A helical minibinder against human interferon lambda-1

The starting design was a 78-residue minibinder that laid its third helix across a helical face of human interferon lambda-1, reaching loops at either end. All structures and binding effects described here were computed, and only experiments could confirm them.

Target sequence: GPVPTSKPTTTGKGCHIGRFKSLSPQELASFKKARDALEESLKLKNWSCSSPVFPGNWDLRLLQVRERPVALEAELALTLKVLEAAAGPALEDVLDQPLHTLHHILSQLQACIQPQPTAGPRPRGRLHHWLHRLQEAPKKESAGCLEASVTFNLFRLLTRDLKYVADGNLCLRTSTHPEST

Starting binder sequence: NQYAGMSEEDARALAEMQRLLEAAQAGDLAALQELERLLEEFERDMARSGPAVSFPASFVYMSLKSRAYEAAYIREQQ

Predicted complex (target, then binder):
């Protein structure tokens, strides 16, 4: 496409988040190993949180379709930040491939995100509240709490949340709407 | 003992969910559906109990929930 717009488009790359609706067996196995290793590490720590990082009703279907990629980008960015910090010598090998895959997903998602505003009435859109909570958690909560939160959220992110965004026809918004109804 | 430090009721519920998870991982779709139902029920009970939830129970619950998402995903790919 010629001139970029206010929409998050990429020239020559496109939005390819749909590729991640289905992880390869190798990708899935690497995430399973990482989760198992992170859980074992957490048993040695105080991982309690003063308040939940992810609200109990974290379900992207509660957001407007346009808001879902923004929420996913936020939870993915937090996950990467926390896991990169947790990747000391004991965990770096098992986290290497997962971190690479998560970075790739984030890059593709960012290429798809529309720079569009808010979902509705002013006082407290659900998205705003969720984003604020995720932004505040690294400032308030211990490393153990953050590691536990992203570890336990990982498979929801990779399977349910990612699917909702990839299925939602939200990537590479153009004026075409081939699959209405 | 992963159930140490929790009530007998919670331990029993989580142990049943563990058995269902094992069946779901072996391909039992009915076990997966029942597991998902029990996880939702357990989550609602924890929400009604307030923010102070037994730490051992919450760890086991979160671990089971993570593995249920994985099992559901693998089933959907087949």
């Amino acid at each position: 496409g010629p001139v970029p717009t206010s929409k998050p488009t990429t020239t020559g790359k496109g939005c390819h988040i749909g590729r991640f609706k289905s992880l390869s067996p190798q990708e899935l196995a690497s995430f399973k190993k990482a989760r198992d290793a992170l859980e074992e590490s957490l048993k040695l720590k105080n991982w309690s949180c003063s308040s939940p990082v992810f609200p109990g009703n974290w379900d992207l279907r509660l957001l407007q379709v346009r808001e879902r990629p923004v929420a996913l980008e936020a939870e993915l960015a937090l996950t990467l930040k926390v896991l990169e910090a947790a990747a000391g010598p004991a965990l770096e090998d098992v986290l290497d491939q997962p971190l690479h895959t998560l970075h790739h997903i984030l890059s593709q998602l960012q290429a798809c995100i529309q720079p569009q505003p808010t979902a509705g009435p002013r006082p407290r859109g659900r998205l705003h509240h969720w984003l604020h909570r995720l932004q505040e958690a690294p400032k308030k909560e211990s490393a153990g709490c953050l590691e536990a939160s992203v570890t336990f959220n990982l498979f929801r992110l990779l399977t349910r949340d990612l699917k909702y965004v990839a299925d939602g026809n939200l990537c590479l918004r153009t004026s075409t709407h081939p699959e209405s109804t | 003992n992963q159930y140490a430090g929790m009530s007998e009721e919670d331990a029993r519920a989580l142990a049943e969910m563990q058995r269902l998870l094992e069946a779901a991982q072996a391909g039992d779709l009915a076990a997966l559906q029942e597991l998902e139902r029990l996880l939702e029920e357990f989550e609602r009970d924890m929400a009604r109990s307030g923010p102070a939830v037994s730490f051992p129970a919450s760890f086991v619950y979160m671990s089971l929930k993570s593995r249920a998402y994985e099992a559901a995903y693998i089933r959907e790919q087949q």

At one end, binder F55 and F59 rested against target W47. In the middle, binder S63, S66, R67 and E70 met a charged patch formed by target R35, D36 and E39, while binder M62 and Y69 covered target F152 and F155, respectively. At the far end, binder Y73 and I74 lay against target L28. Each mutant was made from, and compared with, the incumbent, meaning the best design so far.

The model suggested that F55R left affinity slightly higher than before. Arginine kept the phenylalanine's contacts with target W47 and S48 and added hydrogen bonds to the backbone of target K45 and W47. A phenylalanine side chain cannot donate such bonds, which may explain the gain. This mutant became the incumbent.

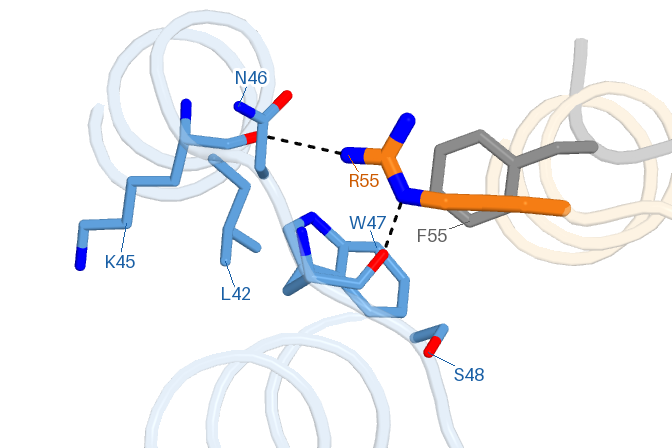
F55R beside target K45, W47 and S48, with the old side chain gray, the new one orange and target residues blue. Each close-up shows one of several predicted models, with close polar atoms joined by dashes; some don't hold up in repeat predictions, and the text doesn't count them.

Together, S66F and Y69D greatly reduced predicted affinity and were discarded. Binder F66 touched target R35 and F155 but gave up serine's hydrogen bond to R35. Binder D69 made no lasting contact where tyrosine had covered target F155, R156 and R160. Losing that broad surface was a plausible cause, though neither substitution was tested alone.

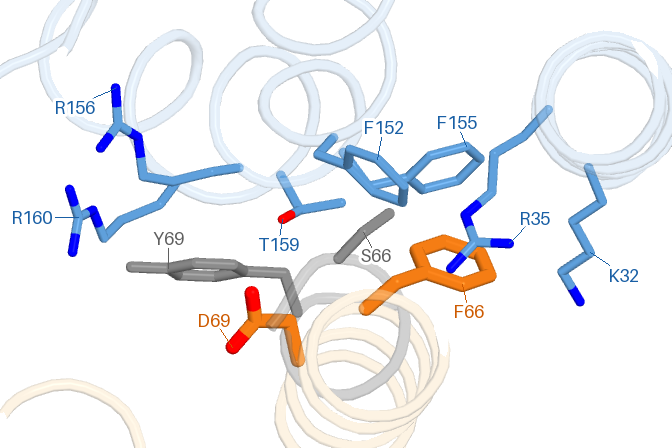
S66F and Y69D with target R35, F155, R156 and R160.

In modelled binding, S63V made the binder inferior to the incumbent. Valine still touched target E39 and F152, but lacked the hydroxyl that had hydrogen-bonded to E39, and binder R55 lost its bonds to the target backbone. The target's carboxylate probably preferred a polar partner, and serine stayed.

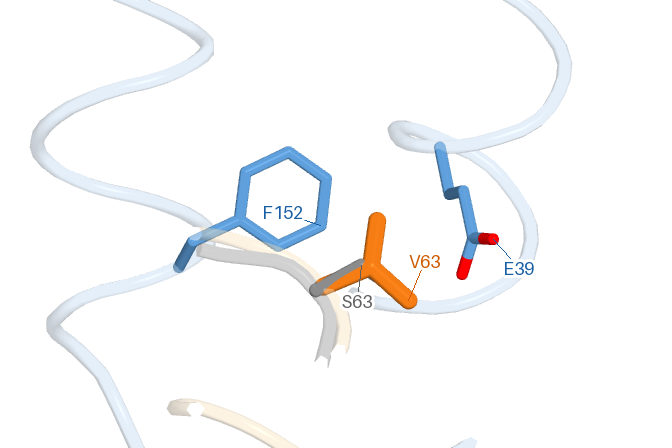
S63V with target E39 and F152.

For R67D with I74Y, the prediction was that binding went sharply down. Binder position 67 exchanged salt bridges to target D36 and E39 for one to K32, while position 74 went from grazing target L28 to lying against P25. The whole binder shifted, perhaps because aspartate was repelled by the acidic pair, although the bulkier tyrosine could have contributed. Neither was kept.

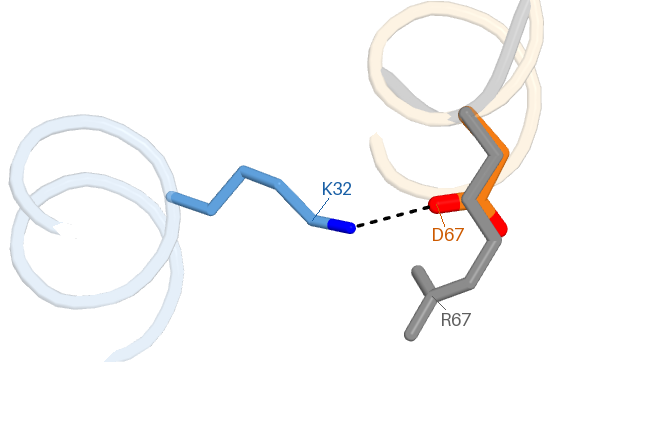
R67D near target K32, with the old binder superimposed on the new pose.

R55W made computed binding little different, so arginine remained. Tryptophan lay against target W47, S48 and C49, keeping the backbone hydrogen bond to W47 but losing the one to K45. This loop apparently accepted either large side chain with a hydrogen-bond donor.

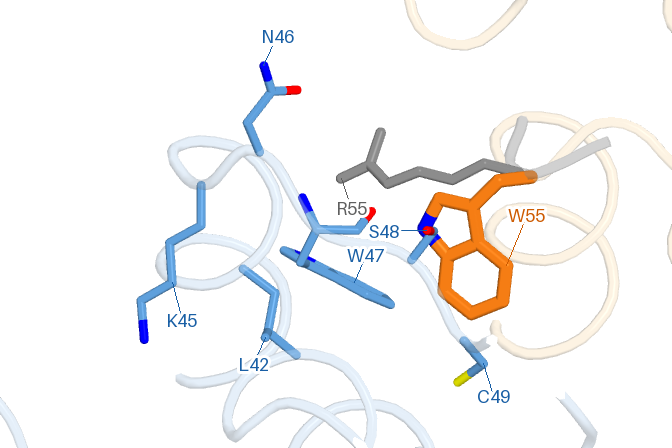
R55W with target K45, W47, S48 and C49.

The model suggested that E43N with R67I left affinity far lower than before. Binder E43, on the second helix, had touched target G56, and binder R67 had paired with target D36 and E39. The mutant could not be placed reliably on the target, so no new contacts could explain the result, and it was dropped.

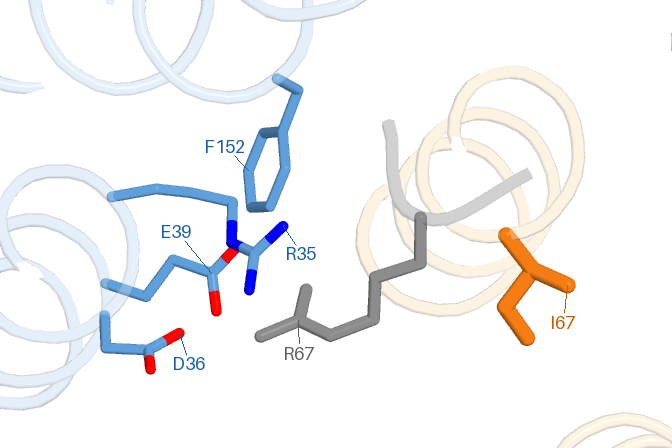
R67I with target R35, D36, E39 and F152.

The Y73H substitution was roughly neutral for predicted affinity and was not adopted. Histidine still touched target T159, but lost tyrosine's contact with L28 and its hydrogen bond to the L23 backbone. Those interactions may have been dispensable, or offset by a new contact between binder M62 and target W47.

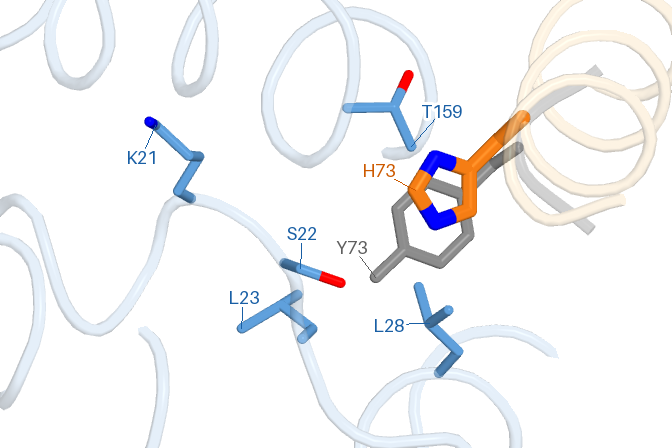
Y73H with target L23, L28 and T159.

In expected binding, E43L with Y73L made the binder far inferior to the incumbent, which stood. Binder position 43 lost touch with target G56. Binder L73 nestled against target L28, F155, L158 and T159, but could not make tyrosine's hydrogen bond to target L23. Histidine had lost that bond too, so its absence alone did not explain so large a drop.

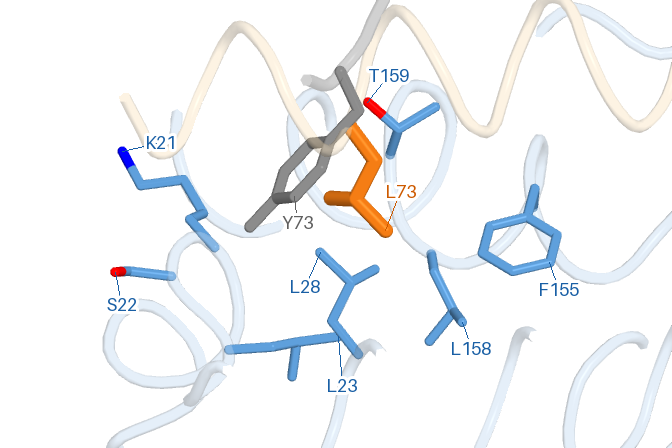
Y73L with target L23, L28, F155, L158 and T159.

For M62R with R67K, the prediction was that binding went up, and both were carried forward. Binder R62 kept methionine's contact with target F152 but lost A148. Binder K67 only brushed target R35, D36 and E39, giving up the salt bridges along with arginine's close approach to the positive R35. Relief of that repulsion may have helped, but the contributions of the two substitutions could not be separated.

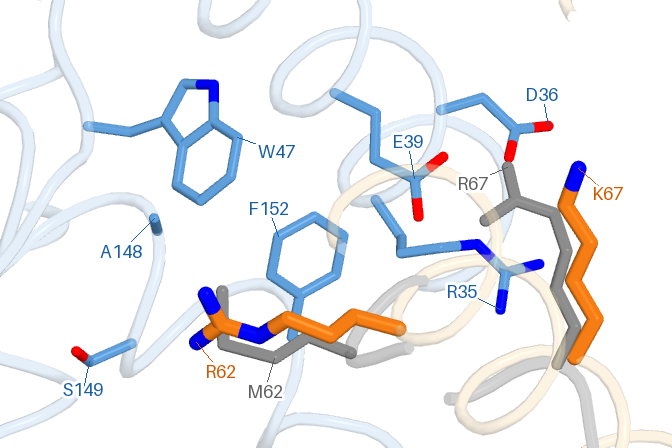
M62R and R67K with target R35, D36, E39, A148 and F152.

S49R with S58I made predicted binding stronger, and this mutant became the incumbent. Binder position 49, on the second helix, had no stable contact before or after. At position 58, isoleucine settled against target W47, which serine had scarcely reached. Added nonpolar contact with the indole ring was the likelier explanation, although an indirect effect of binder R49 remained possible.

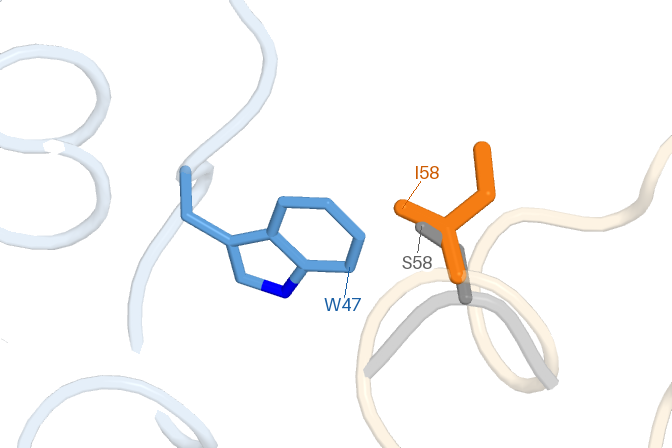
S58I beside target W47.

The model suggested that R55Y with R62V left affinity lower than before, so both arginines stayed. Binder Y55 touched target S48 but lost the hydrogen bond to it and the contact with W47. Binder V62 still reached target F152. Farther away, the salt bridge between binder E76 and target K163 disappeared. A looser hold on the loop may have mattered, but either substitution could have been responsible.

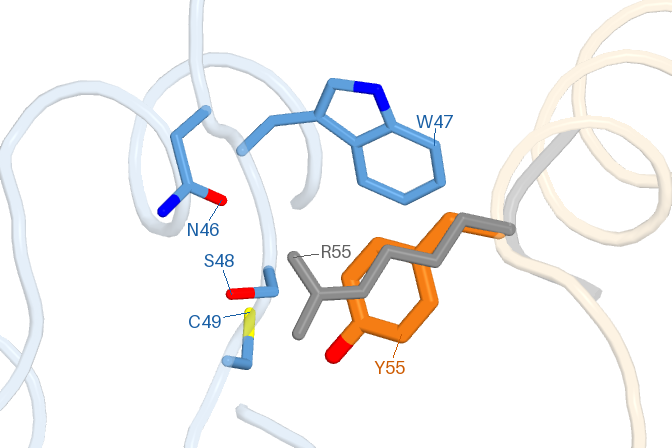
R55Y with target N46, W47, S48 and C49.

Combining E70Q and Y73L reduced computed affinity, and neither was retained. Binder Q70 stayed against target K32 and F155, but a hydrogen bond replaced the salt bridge to R35. Binder L73 kept target L28 and T159 while losing the bond to the L23 backbone. Weaker polar interactions at either position could have accounted for the decline.

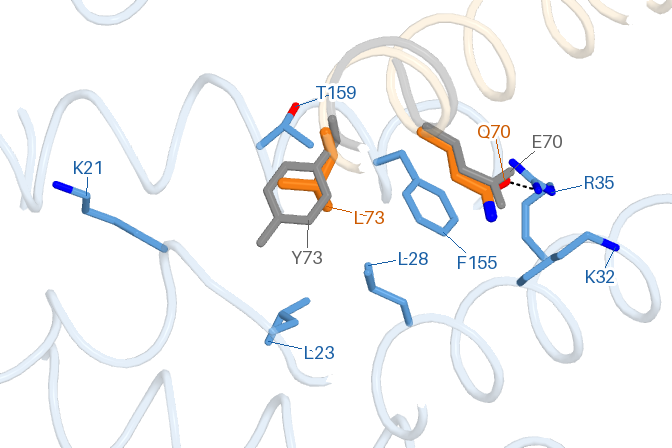
E70Q and Y73L with target L23, L28, K32, R35, F155 and T159.

In modelled binding, S66Q put the binder about on par with the incumbent. Serine had hydrogen-bonded to target R35. The longer glutamine lay against target R35, F152 and F155, and bonded to E39 and the backbone of T151, L154 and F155. This richer network brought no clear benefit, for reasons the contacts did not reveal, and serine stayed.

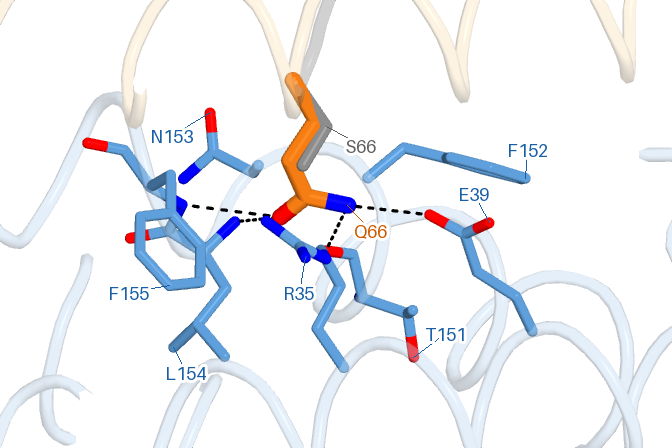
S66Q with target R35, E39, T151, F152, L154 and F155.

R62Q with S66E made predicted binding essentially no different, leaving the incumbent in place. Binder Q62 preserved the contact with target F152. Binder E66 traded serine's bond to target R35 for contacts along target F152 to F155 and hydrogen bonds to the backbone of L154, F155 and R156. The cost of stripping water from a carboxylate may have offset those bonds.

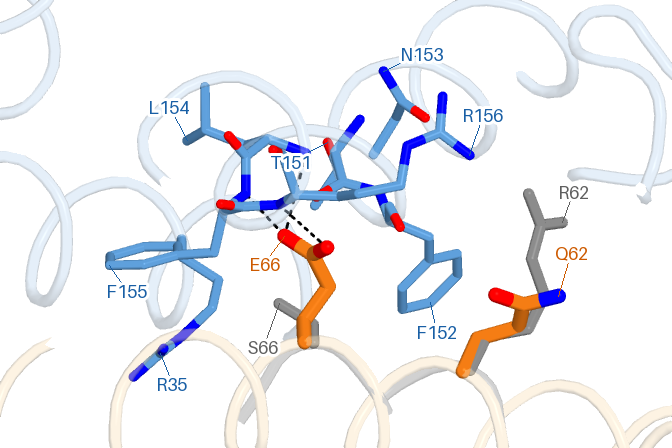
R62Q and S66E with target R35, F152, L154, F155 and R156.

The best design overall carried S49R, F55R, S58I, M62R and R67K. It was predicted to bind far better than the start, with a confidently modelled interface.

Final binder sequence: NQYAGMSEEDARALAEMQRLLEAAQAGDLAALQELERLLEEFERDMARRGPAVSRPAIFVYRSLKSKAYEAAYIREQQ

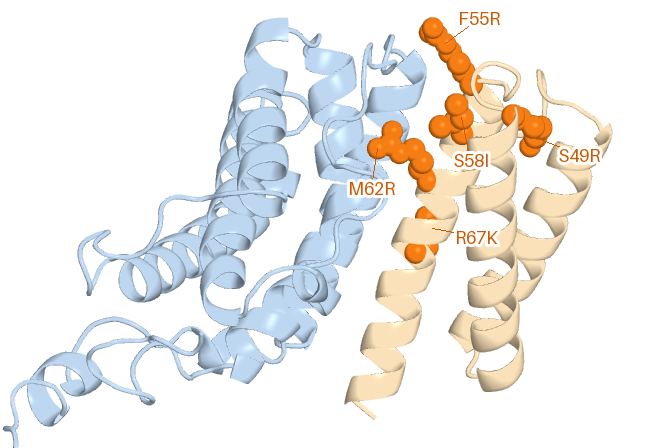
The final complex, with the target pale blue, the binder pale orange and side chains that differ from the start as orange spheres.

Against this target, the predictions favored a helix mixing nonpolar cover with well-placed polar groups. Around target W47, that meant a large hydrogen-bond donor, arginine or tryptophan, at binder position 55 and isoleucine at 58, beside F59, which was never varied. Along the middle, it meant serine at 63 for target E39, tyrosine at 69 over target F155, R156 and R160, and glutamate at 70 for target R35. Binder position 62 reached target F152 with every side chain tried and fared best in designs carrying arginine or glutamine. Position 66 accepted serine, glutamine or glutamate, and 73 accepted tyrosine or histidine. Every leading design had a positive residue at 67, though its salt bridges were not required.

The predictions argued most directly against valine at binder position 63. On the weaker evidence of paired substitutions, they also disfavored aspartate or isoleucine at 67, aspartate at 69, glutamine at 70 and leucine at 73. Extra contacts alone did not guarantee better predicted binding.